# Changing a minibinder against enamine deaminase RidA

The target is enamine deaminase RidA (YjgF/YER057c/UK114 family) from Actinomycetes.

Target sequence: MTQISESSGVQRGFSPPHLTFAGMSQSVRCGGLVLVSGQVALGDDGTVVSDDPRDQAEQCFANIESALSLAGARVSDVVKLVCYLTDASYFGAYSDARAKCLGDNSPAGTAVVVASLLDPAMLMEVEAWAVVPQPD

Starting binder sequence: SVRKFETREEVLAFLRERIEELRAKGGKLIAIMLAEQYIERLEESSGEEYEEIKEEATEFGERVARRLASQ

Computed backbone of the complex, before any changes:
């Protein structure tokens, strides 16, 4: 298994082995900018971990943190989040998990209710944008 | 005991069985897509690349099997 090392080669896209899809990456880095693909509450078996929206929100943020880490970023680098909920009642679960993950970091945010996600078990999907401080 | 496959056909059959089980559960679209992608990668690879993919695919399939057994 090849773990993508920081700054090795010209690879800009990053995916853990259990979430490697043809034609996309879980995160992409371009200079200091990191884009994280929408994360759903998938575990390492590719299935949704729980039917509980709080568990799902926490897993979404764990998956975001993992995708950021592969690209050399941290949750403190997040500047924008977009959340797609399948029901407005799940916003509290999302908001609580966001606060737990980001602490004092308050990124720009969008939250919307959508008709559905790719799998009916998915209650939310969260994408992130991060900017990594450039060292001298 | 550790699951170990000697032939390409054995690991492909293992993954196909996981796909059938996932389809029977419904709503496992992403896990099915990942398993199908492993099948394609195994069929298109040889040598060292094949052996690396086989290891990853086997570990993935075992995680799926454990998840399904716990439901």
């Amino acid at each position: 298994m090849t773990q993508i090392s920081e700054s090795s080669g010209v690879q800009r896209g990053f995916s853990p082995p259990h979430l490697t899809f043809a034609g996309m990456s879980q995160s992409v880095r371009c200079g200091g900018l990191v884009l994280v693909s929408g994360q759903v509450a998938l575990g390492d078996d590719g299935t949704v971990v729980s039917d509980d929206p709080r568990d799902q929100a926490e897993q979404c943020f764990a998956n975001i943190e993992s995708a950021l880490s592969l690209a050399g970023a941290r949750v403190s680098d997040v500047v924008k989040l977009v959340c797609y909920l399948t029901d407005a009642s799940y916003f509290g679960a999302y908001s609580d998990a966001r606060a737990k993950c980001l602490g004092d970091n308050s990124p720009a945010g969008t939250a919307v209710v959508v008709a559905s996600l790719l799998d009916p078990a998915m209650l939310m999907e969260v994408e992130a944008w991060a900017v990594v401080p450039q060292p001298d | 005991s550790v699951r170990k496959f000697e032939t390409r056909e054995e690991v492909l059959a293992f993954l196909r069985e996981r796909i059938e089980e996932l389809r029977a559960k419904g709503g496992k679209l992403i896990a099915i897509m990942l398993a199908e992608q492993y099948i394609e990668r195994l069929e298109e690879s040889s040598g060292e690349e094949y052996e690396e993919i086989k290891e990853e695919a086997t570990e993935f399939g075992e995680r799926v099997a454990r998840r399904l057994a716990s439901q």

Every structure and binding effect described here is computed, not measured.

## L29I

Is the L29I variant predicted to improve on the starting sequence?

Result: No, it's on par. In binder helix 2, leucine and isoleucine alike only graze target Leu118 and Asp119. Elsewhere, binder Arg67 loses its hydrogen bond to target Thr47. The starting design remains the parent sequence, on which the next variant is built.

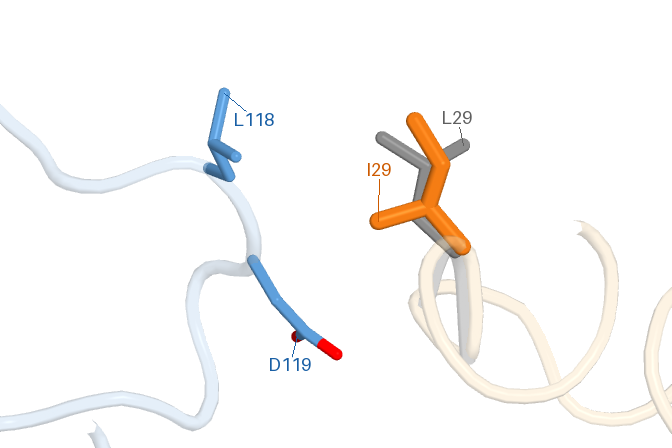
L29I beside target Leu118 and Asp119, with the old side chain gray, the new one orange and target residues blue. The close-ups each come from a single predicted structure, whose polar contacts are dashed; the text goes by what most predictions agree on, which may be fewer bonds.

## K28A

Does K28A improve predicted binding, or is it a liability?

Result: It improves predicted binding. Binder Lys28, in helix 2, rests against target Thr47, whereas Ala28 makes a backbone hydrogen bond to target Asp119. The smaller side chain may let the start of the helix settle against this target loop. K28A joins the parent sequence.

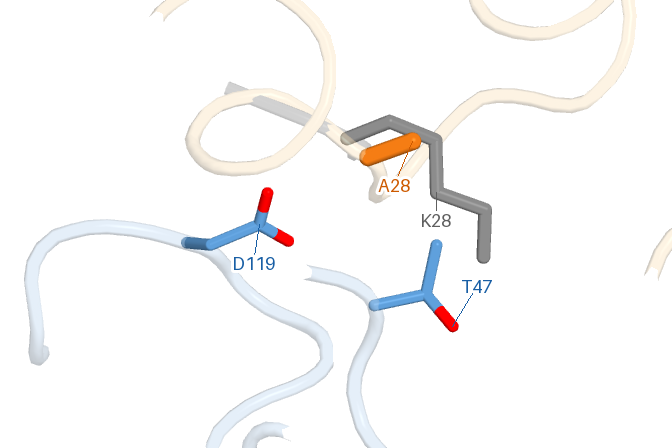
K28A with target Thr47 and Asp119.

## L34F, Q37Y and F60T

Is this variant a weaker or stronger predicted partner for the target?

Result: Far weaker, it appears. In the parent sequence, Leu34 meets target His18 and Phe21, while Phe60 lies against target Asp45. Binder Gln37 touches target Phe21 and hydrogen-bonds to the backbone of target Thr20 and Ala22. The variant cannot be placed reliably. The new rings may crowd this loop, but no single change can be blamed.

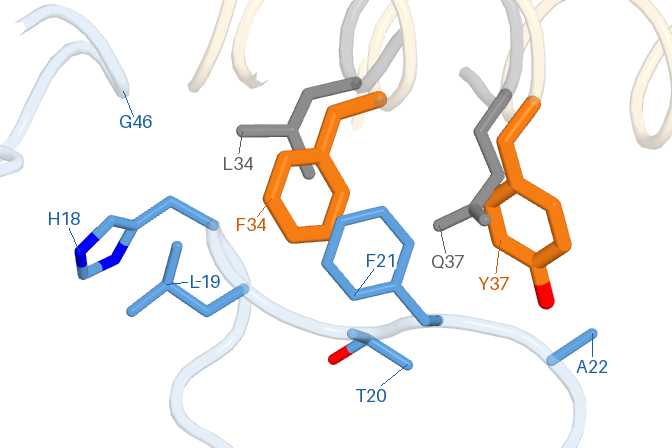
L34F and Q37Y near target His18, Thr20, Phe21 and Ala22.

## Y38W, F60Y and R67Y

Is this variant a predicted improvement over the parent sequence?

Result: No, it's a large step backward. Binder Arg67, in helix 3, forms a salt bridge with target Asp45 and hydrogen bonds to target Thr47 and the backbone of Val48 and Val49. Tyrosine probably cannot reproduce that network. However, binder Tyr38, which skims target Pro17, and binder Phe60 change too, and no dependable complex emerges to separate their effects.

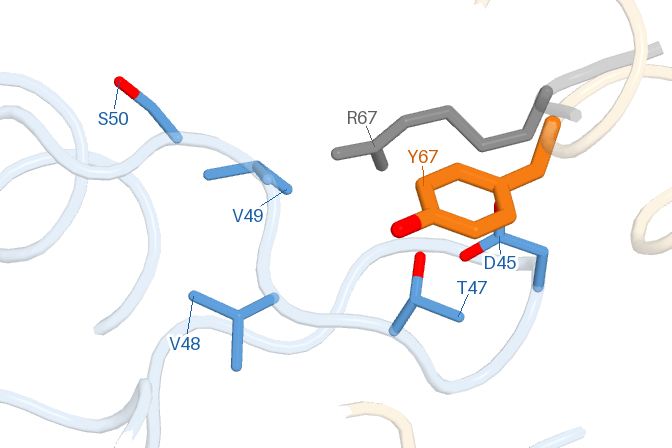
R67Y with target Asp45, Thr47, Val48 and Val49.

## L29I beside Ala28

With K28A in place, does L29I help or hinder modelled binding?

Result: Neither; it's neutral. Binder Ile29 keeps leucine's backbone hydrogen bond to target Asp119 and also nestles against that residue, while binder Met33 gains contact with target Phe21. These additions bring no predicted advantage, so the parent sequence keeps Leu29.

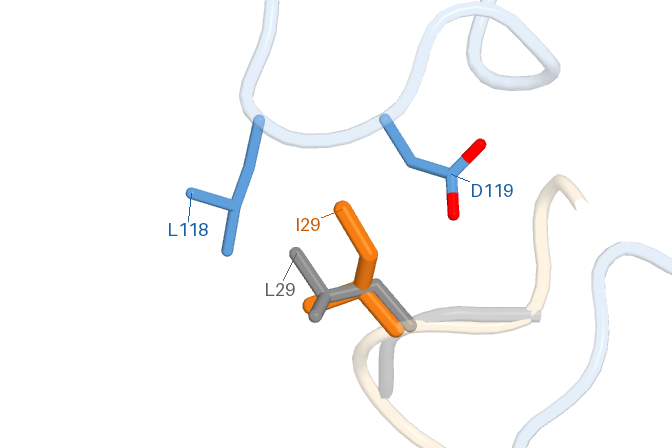
L29I next to target Leu118 and Asp119.

## R63E

Is the R63E variant expected to be a weaker or stronger partner?

Result: Much weaker, it appears. Binder Arg63, in helix 3, lies against target Asp44 and Asp45, forming a salt bridge with the former and a hydrogen bond to its backbone. With glutamate, the binder's placement becomes uncertain. A negative charge facing these aspartates probably causes repulsion. The change is dropped.

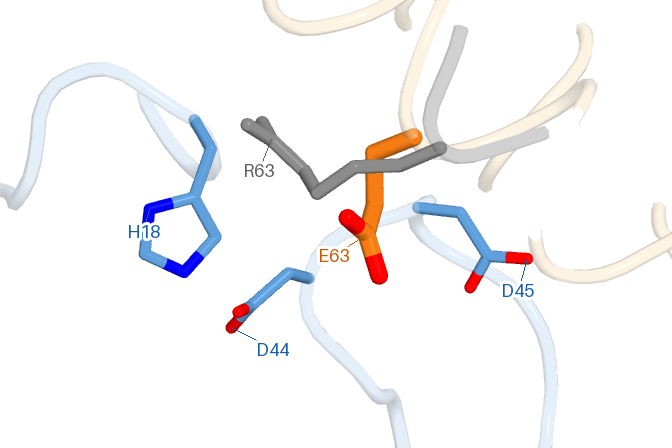
R63E with target His18, Asp44 and Asp45.

## L22Q, A31L and R67W

Does this variant improve on the parent sequence in the predictions?

Result: No, it's a major step backward. Binder Ala31 sits against target Gly46, their backbones hydrogen-bonded, so leucine may be too bulky there. Tryptophan removes binder Arg67's charge beside target Asp45, while binder Leu22, in helix 1, only brushes target Thr47 before the change. The variant has no trustworthy bound structure, and the cause is unresolved.

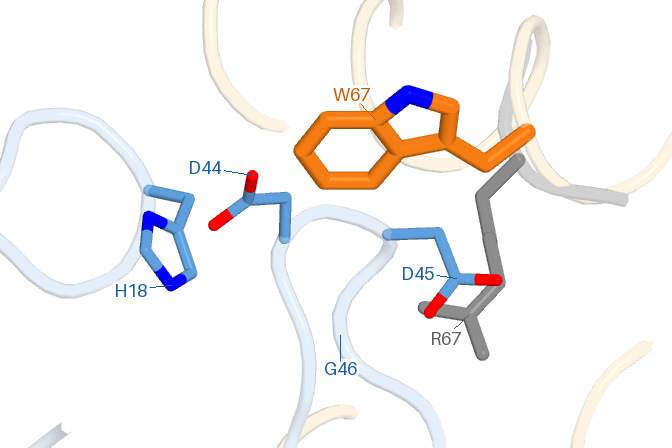
R67W near target Asp44, Asp45 and Gly46, with the old binder laid onto the new pose.

## F60K

Does F60K improve computed binding, or is it a liability?

Result: It's a severe liability. Binder Phe60, in helix 3, rests against target Asp45. Lysine might seem a natural match for aspartate, yet the variant finds no convincing position on the target. The ring's broad surface may matter more here than an opposite charge.

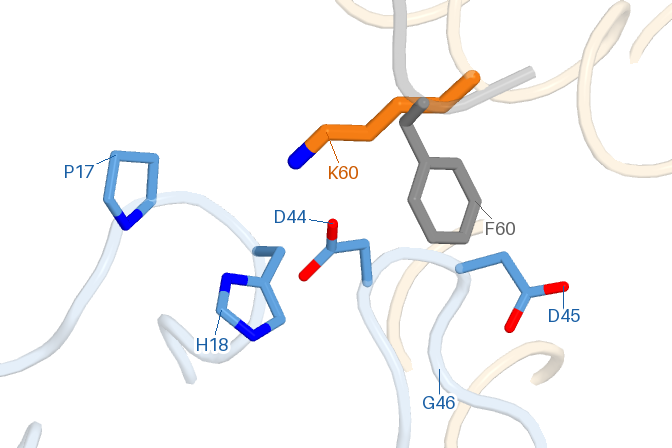
F60K with target His18, Asp44 and Asp45.

## L34H, F60M and R63H

Is this variant a weaker or stronger partner as modelled?

Result: Weaker, it appears. The changes replace binder Leu34 at target His18 and Phe21, binder Phe60 at target Asp45, and binder Arg63 at target Asp44. Histidine is more polar than leucine and, unlike arginine, mostly uncharged. Either difference could matter, as could losing the phenyl ring, but the bound arrangement is too uncertain to tell.

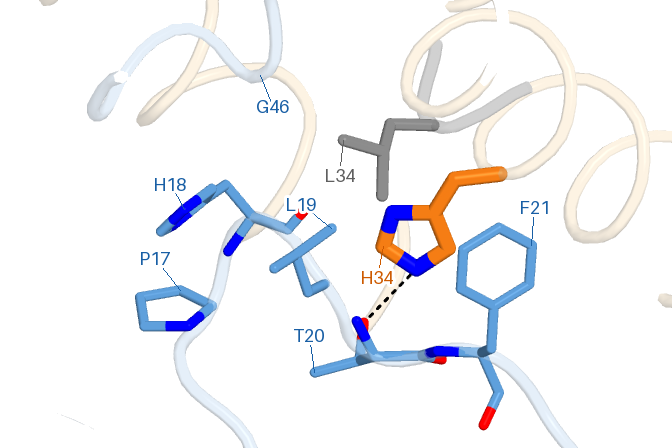
L34H among target His18, Leu19 and Phe21.

## F60N

Is the F60N variant an improvement for predicted binding?

Result: No, it's a step backward. Binder Asn60 gives up phenylalanine's contact with target Asp45 and only skims target His18. Binder Arg63 loses its salt bridge to target Asp44, and binder Arg67 its hydrogen bonds to target Thr47 and Val48.

Binder Gly27 gains a backbone hydrogen bond with target Val48, and binder Leu29 settles against target Leu118 and Asp119, apparently without making up the loss. The ring may help seat helix 3, and the parent sequence keeps it.

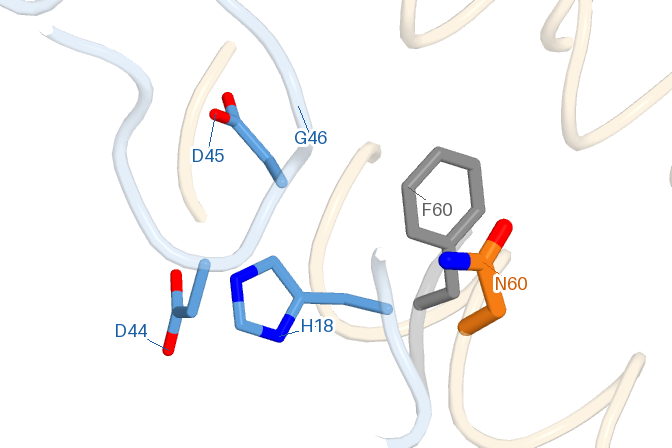
F60N beside target His18, Asp44 and Asp45.

## A28N, I30F and Q37I

Do these changes improve predicted binding, or are they a liability?

Result: They are a serious liability. Binder Ile30 fits against the hydrophobic target residues Phe21, Leu42 and Met122, where phenylalanine may be too large. Isoleucine cannot make binder Gln37's side-chain hydrogen bonds, and asparagine enlarges binder position 28 near target Asp119. With no reliable placement, these remain possible explanations.

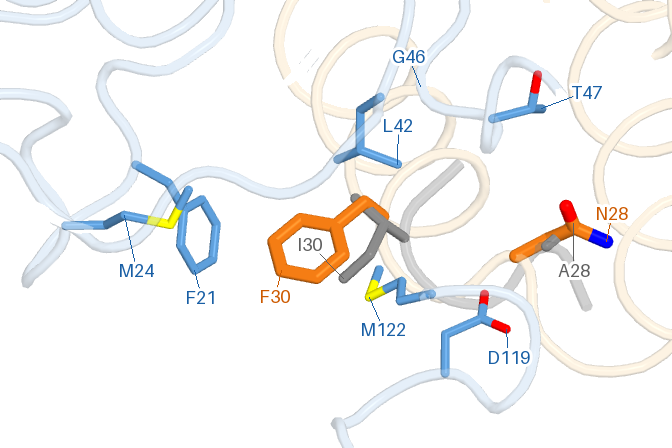
I30F and A28N with target Phe21, Leu42, Asp119 and Met122.

## L29I, E43R and E55R

Is this variant predicted to be a weaker or stronger partner?

Result: Apparently neither. Binder Ile29 again keeps the backbone hydrogen bond to target Asp119 and adds packing there. Binder positions 43 and 55, in helices 2 and 3, have no lasting target contact with either charge, which may explain why the reversals are tolerated. None of the changes is kept.

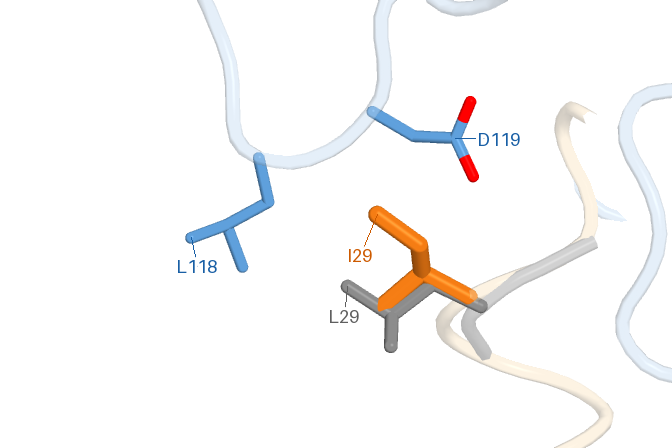
L29I with target Leu118 and Asp119.

## G26R

Is the G26R variant a computed improvement over the parent sequence?

Result: Yes, an improvement. Binder Gly26, in the loop before helix 2, has no consistent target contact. Arginine reaches out to form a salt bridge with target Asp51 and lean on target Ala121.

Binder Gly27 gains a backbone hydrogen bond with target Val48 and binder Leu29 packs against target Asp119, although binder Arg63 loses its salt bridge to target Asp44. The wider interface plausibly outweighs that loss. G26R joins K28A in the parent sequence.

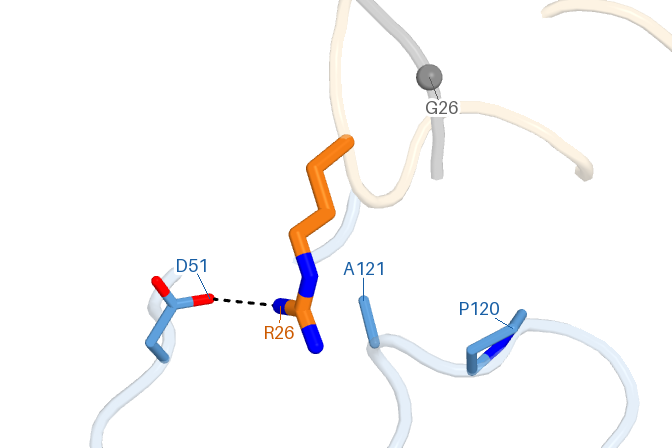
G26R with target Asp51, Pro120 and Ala121.

## R67I

Does R67I improve modelled binding, or is it a liability?

Result: It's a liability. Binder Ile67 still touches target Asp45, but lacks arginine's salt bridge to it and the hydrogen bonds to the backbone of target Val48 and Val49. Binder Arg63 also loses its packing against target Asp45, while binder Leu34 gains contact with target Leu19. Packing alone seems insufficient, and binder Arg67 stays.

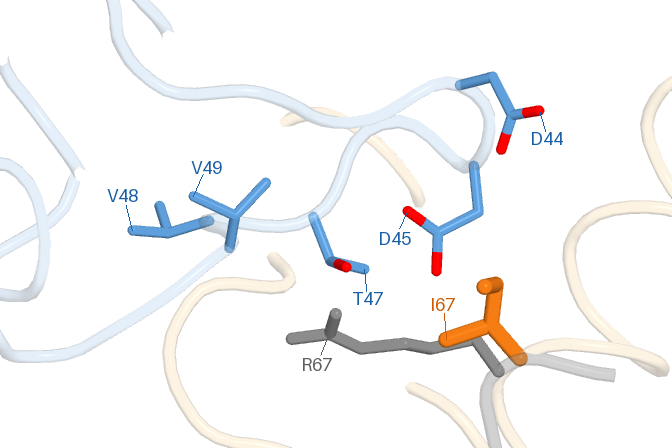
R67I near target Asp45, Val48 and Val49.

## R26G, L29D and F60Y

Is this variant a weaker or stronger partner in the predictions?

Result: Far weaker, it appears. R26G removes the side chain that pairs with target Asp51, L29D puts an acid beside target Asp119, and F60Y adds a hydroxyl near target Asp45. Lost attraction and new repulsion are both plausible, but no clear binding mode emerges and the effects cannot be separated.

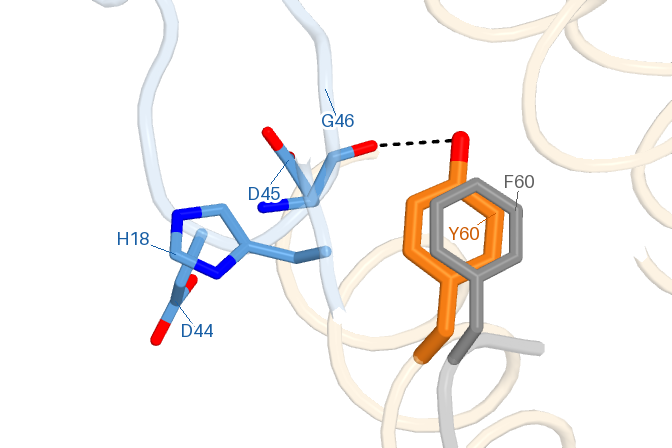
F60Y with target His18, Asp44 and Asp45.

## R26A, G27V and A31K

Is this variant expected to improve on the parent sequence?

Result: No, it's a long step backward. Alanine cannot keep binder Arg26's salt bridge. Binder Gly27 and Ala31 bond backbone to backbone with target Val48 and Gly46, respectively, and larger side chains may obstruct such close approaches. The variant's position on the target is uncertain, as is each change's share of the loss.

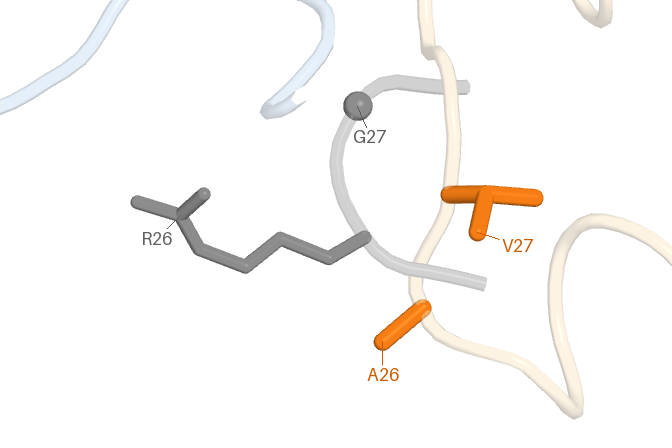
R26A and G27V, with the old binder laid onto the new pose and no target residue close enough to draw.

## E21G, L29I and E56H

Do these changes improve predicted binding, or are they a liability?

Result: They improve predicted binding. Binder His56, in helix 3, rests against target Pro17, whereas the parent sequence's Glu56 has no stable contact. Binder Ile29 keeps leucine's contacts with target Asp119, and binder position 21, in helix 1, has no steady contact before or after. Binder Leu34 gains contact with target Leu19, and binder Arg63 regains its salt bridge to target Asp44.

Aromatic rings often pack well against proline, and L29I alone is neutral in earlier variants, so E56H is a plausible contributor, though no variant isolates it. All three changes are kept.

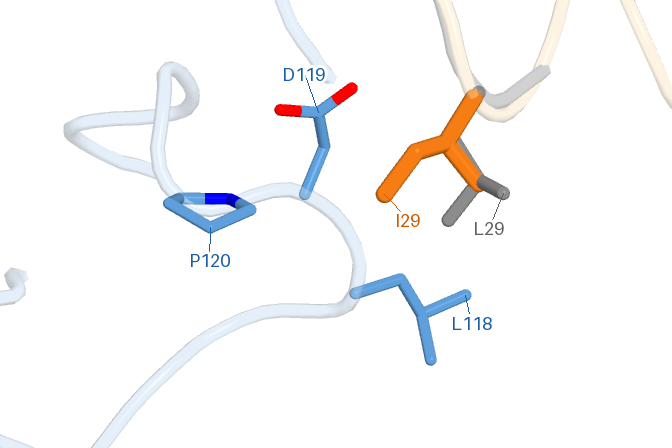
L29I beside target Leu118, Asp119 and Pro120.

## The final design

The best design carries E21G, G26R, K28A, L29I and E56H. It is predicted to bind far better than the starting sequence, with a confidently modelled interface.

Final sequence: SVRKFETREEVLAFLRERIEGLRAKRGAIIAIMLAEQYIERLEESSGEEYEEIKEHATEFGERVARRLASQ

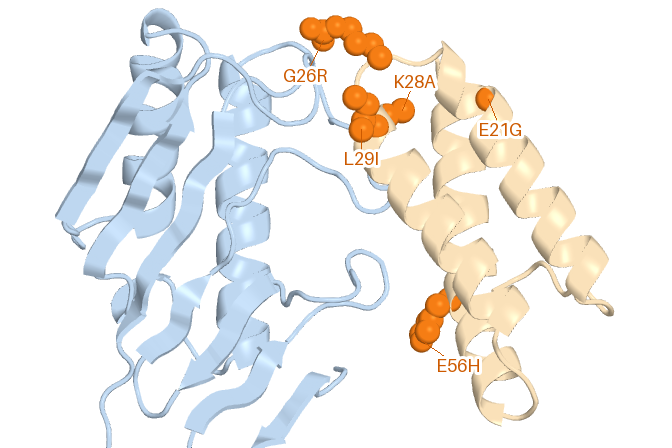
The whole final complex, with the target pale blue, the binder pale orange and side chains that differ from the start as orange spheres.

## What does this target want from a binder?

The predictions favor a close fit to the target's loops. Small residues at binder positions 27, 28 and 31 suit the backbone hydrogen bonds to target Val48, Asp119 and Gly46, respectively. Leucine and isoleucine serve about equally at binder position 29. Around target Phe21, the favored designs keep aliphatic binder Ile30 and Leu34, with binder Gln37 bonding to the target backbone.

They also favor arginine at binder positions 26, 63 and 67, facing target Asp51, Asp44 and Asp45, and phenylalanine at binder position 60. Binder His56 against target Pro17 may help.

The predictions argue against an acid at binder position 63, lysine or asparagine at 60, and a purely hydrophobic side chain at 67. Extra bulk at binder positions 27, 30, 31 and 34 also looks risky, though that evidence comes only from combined changes.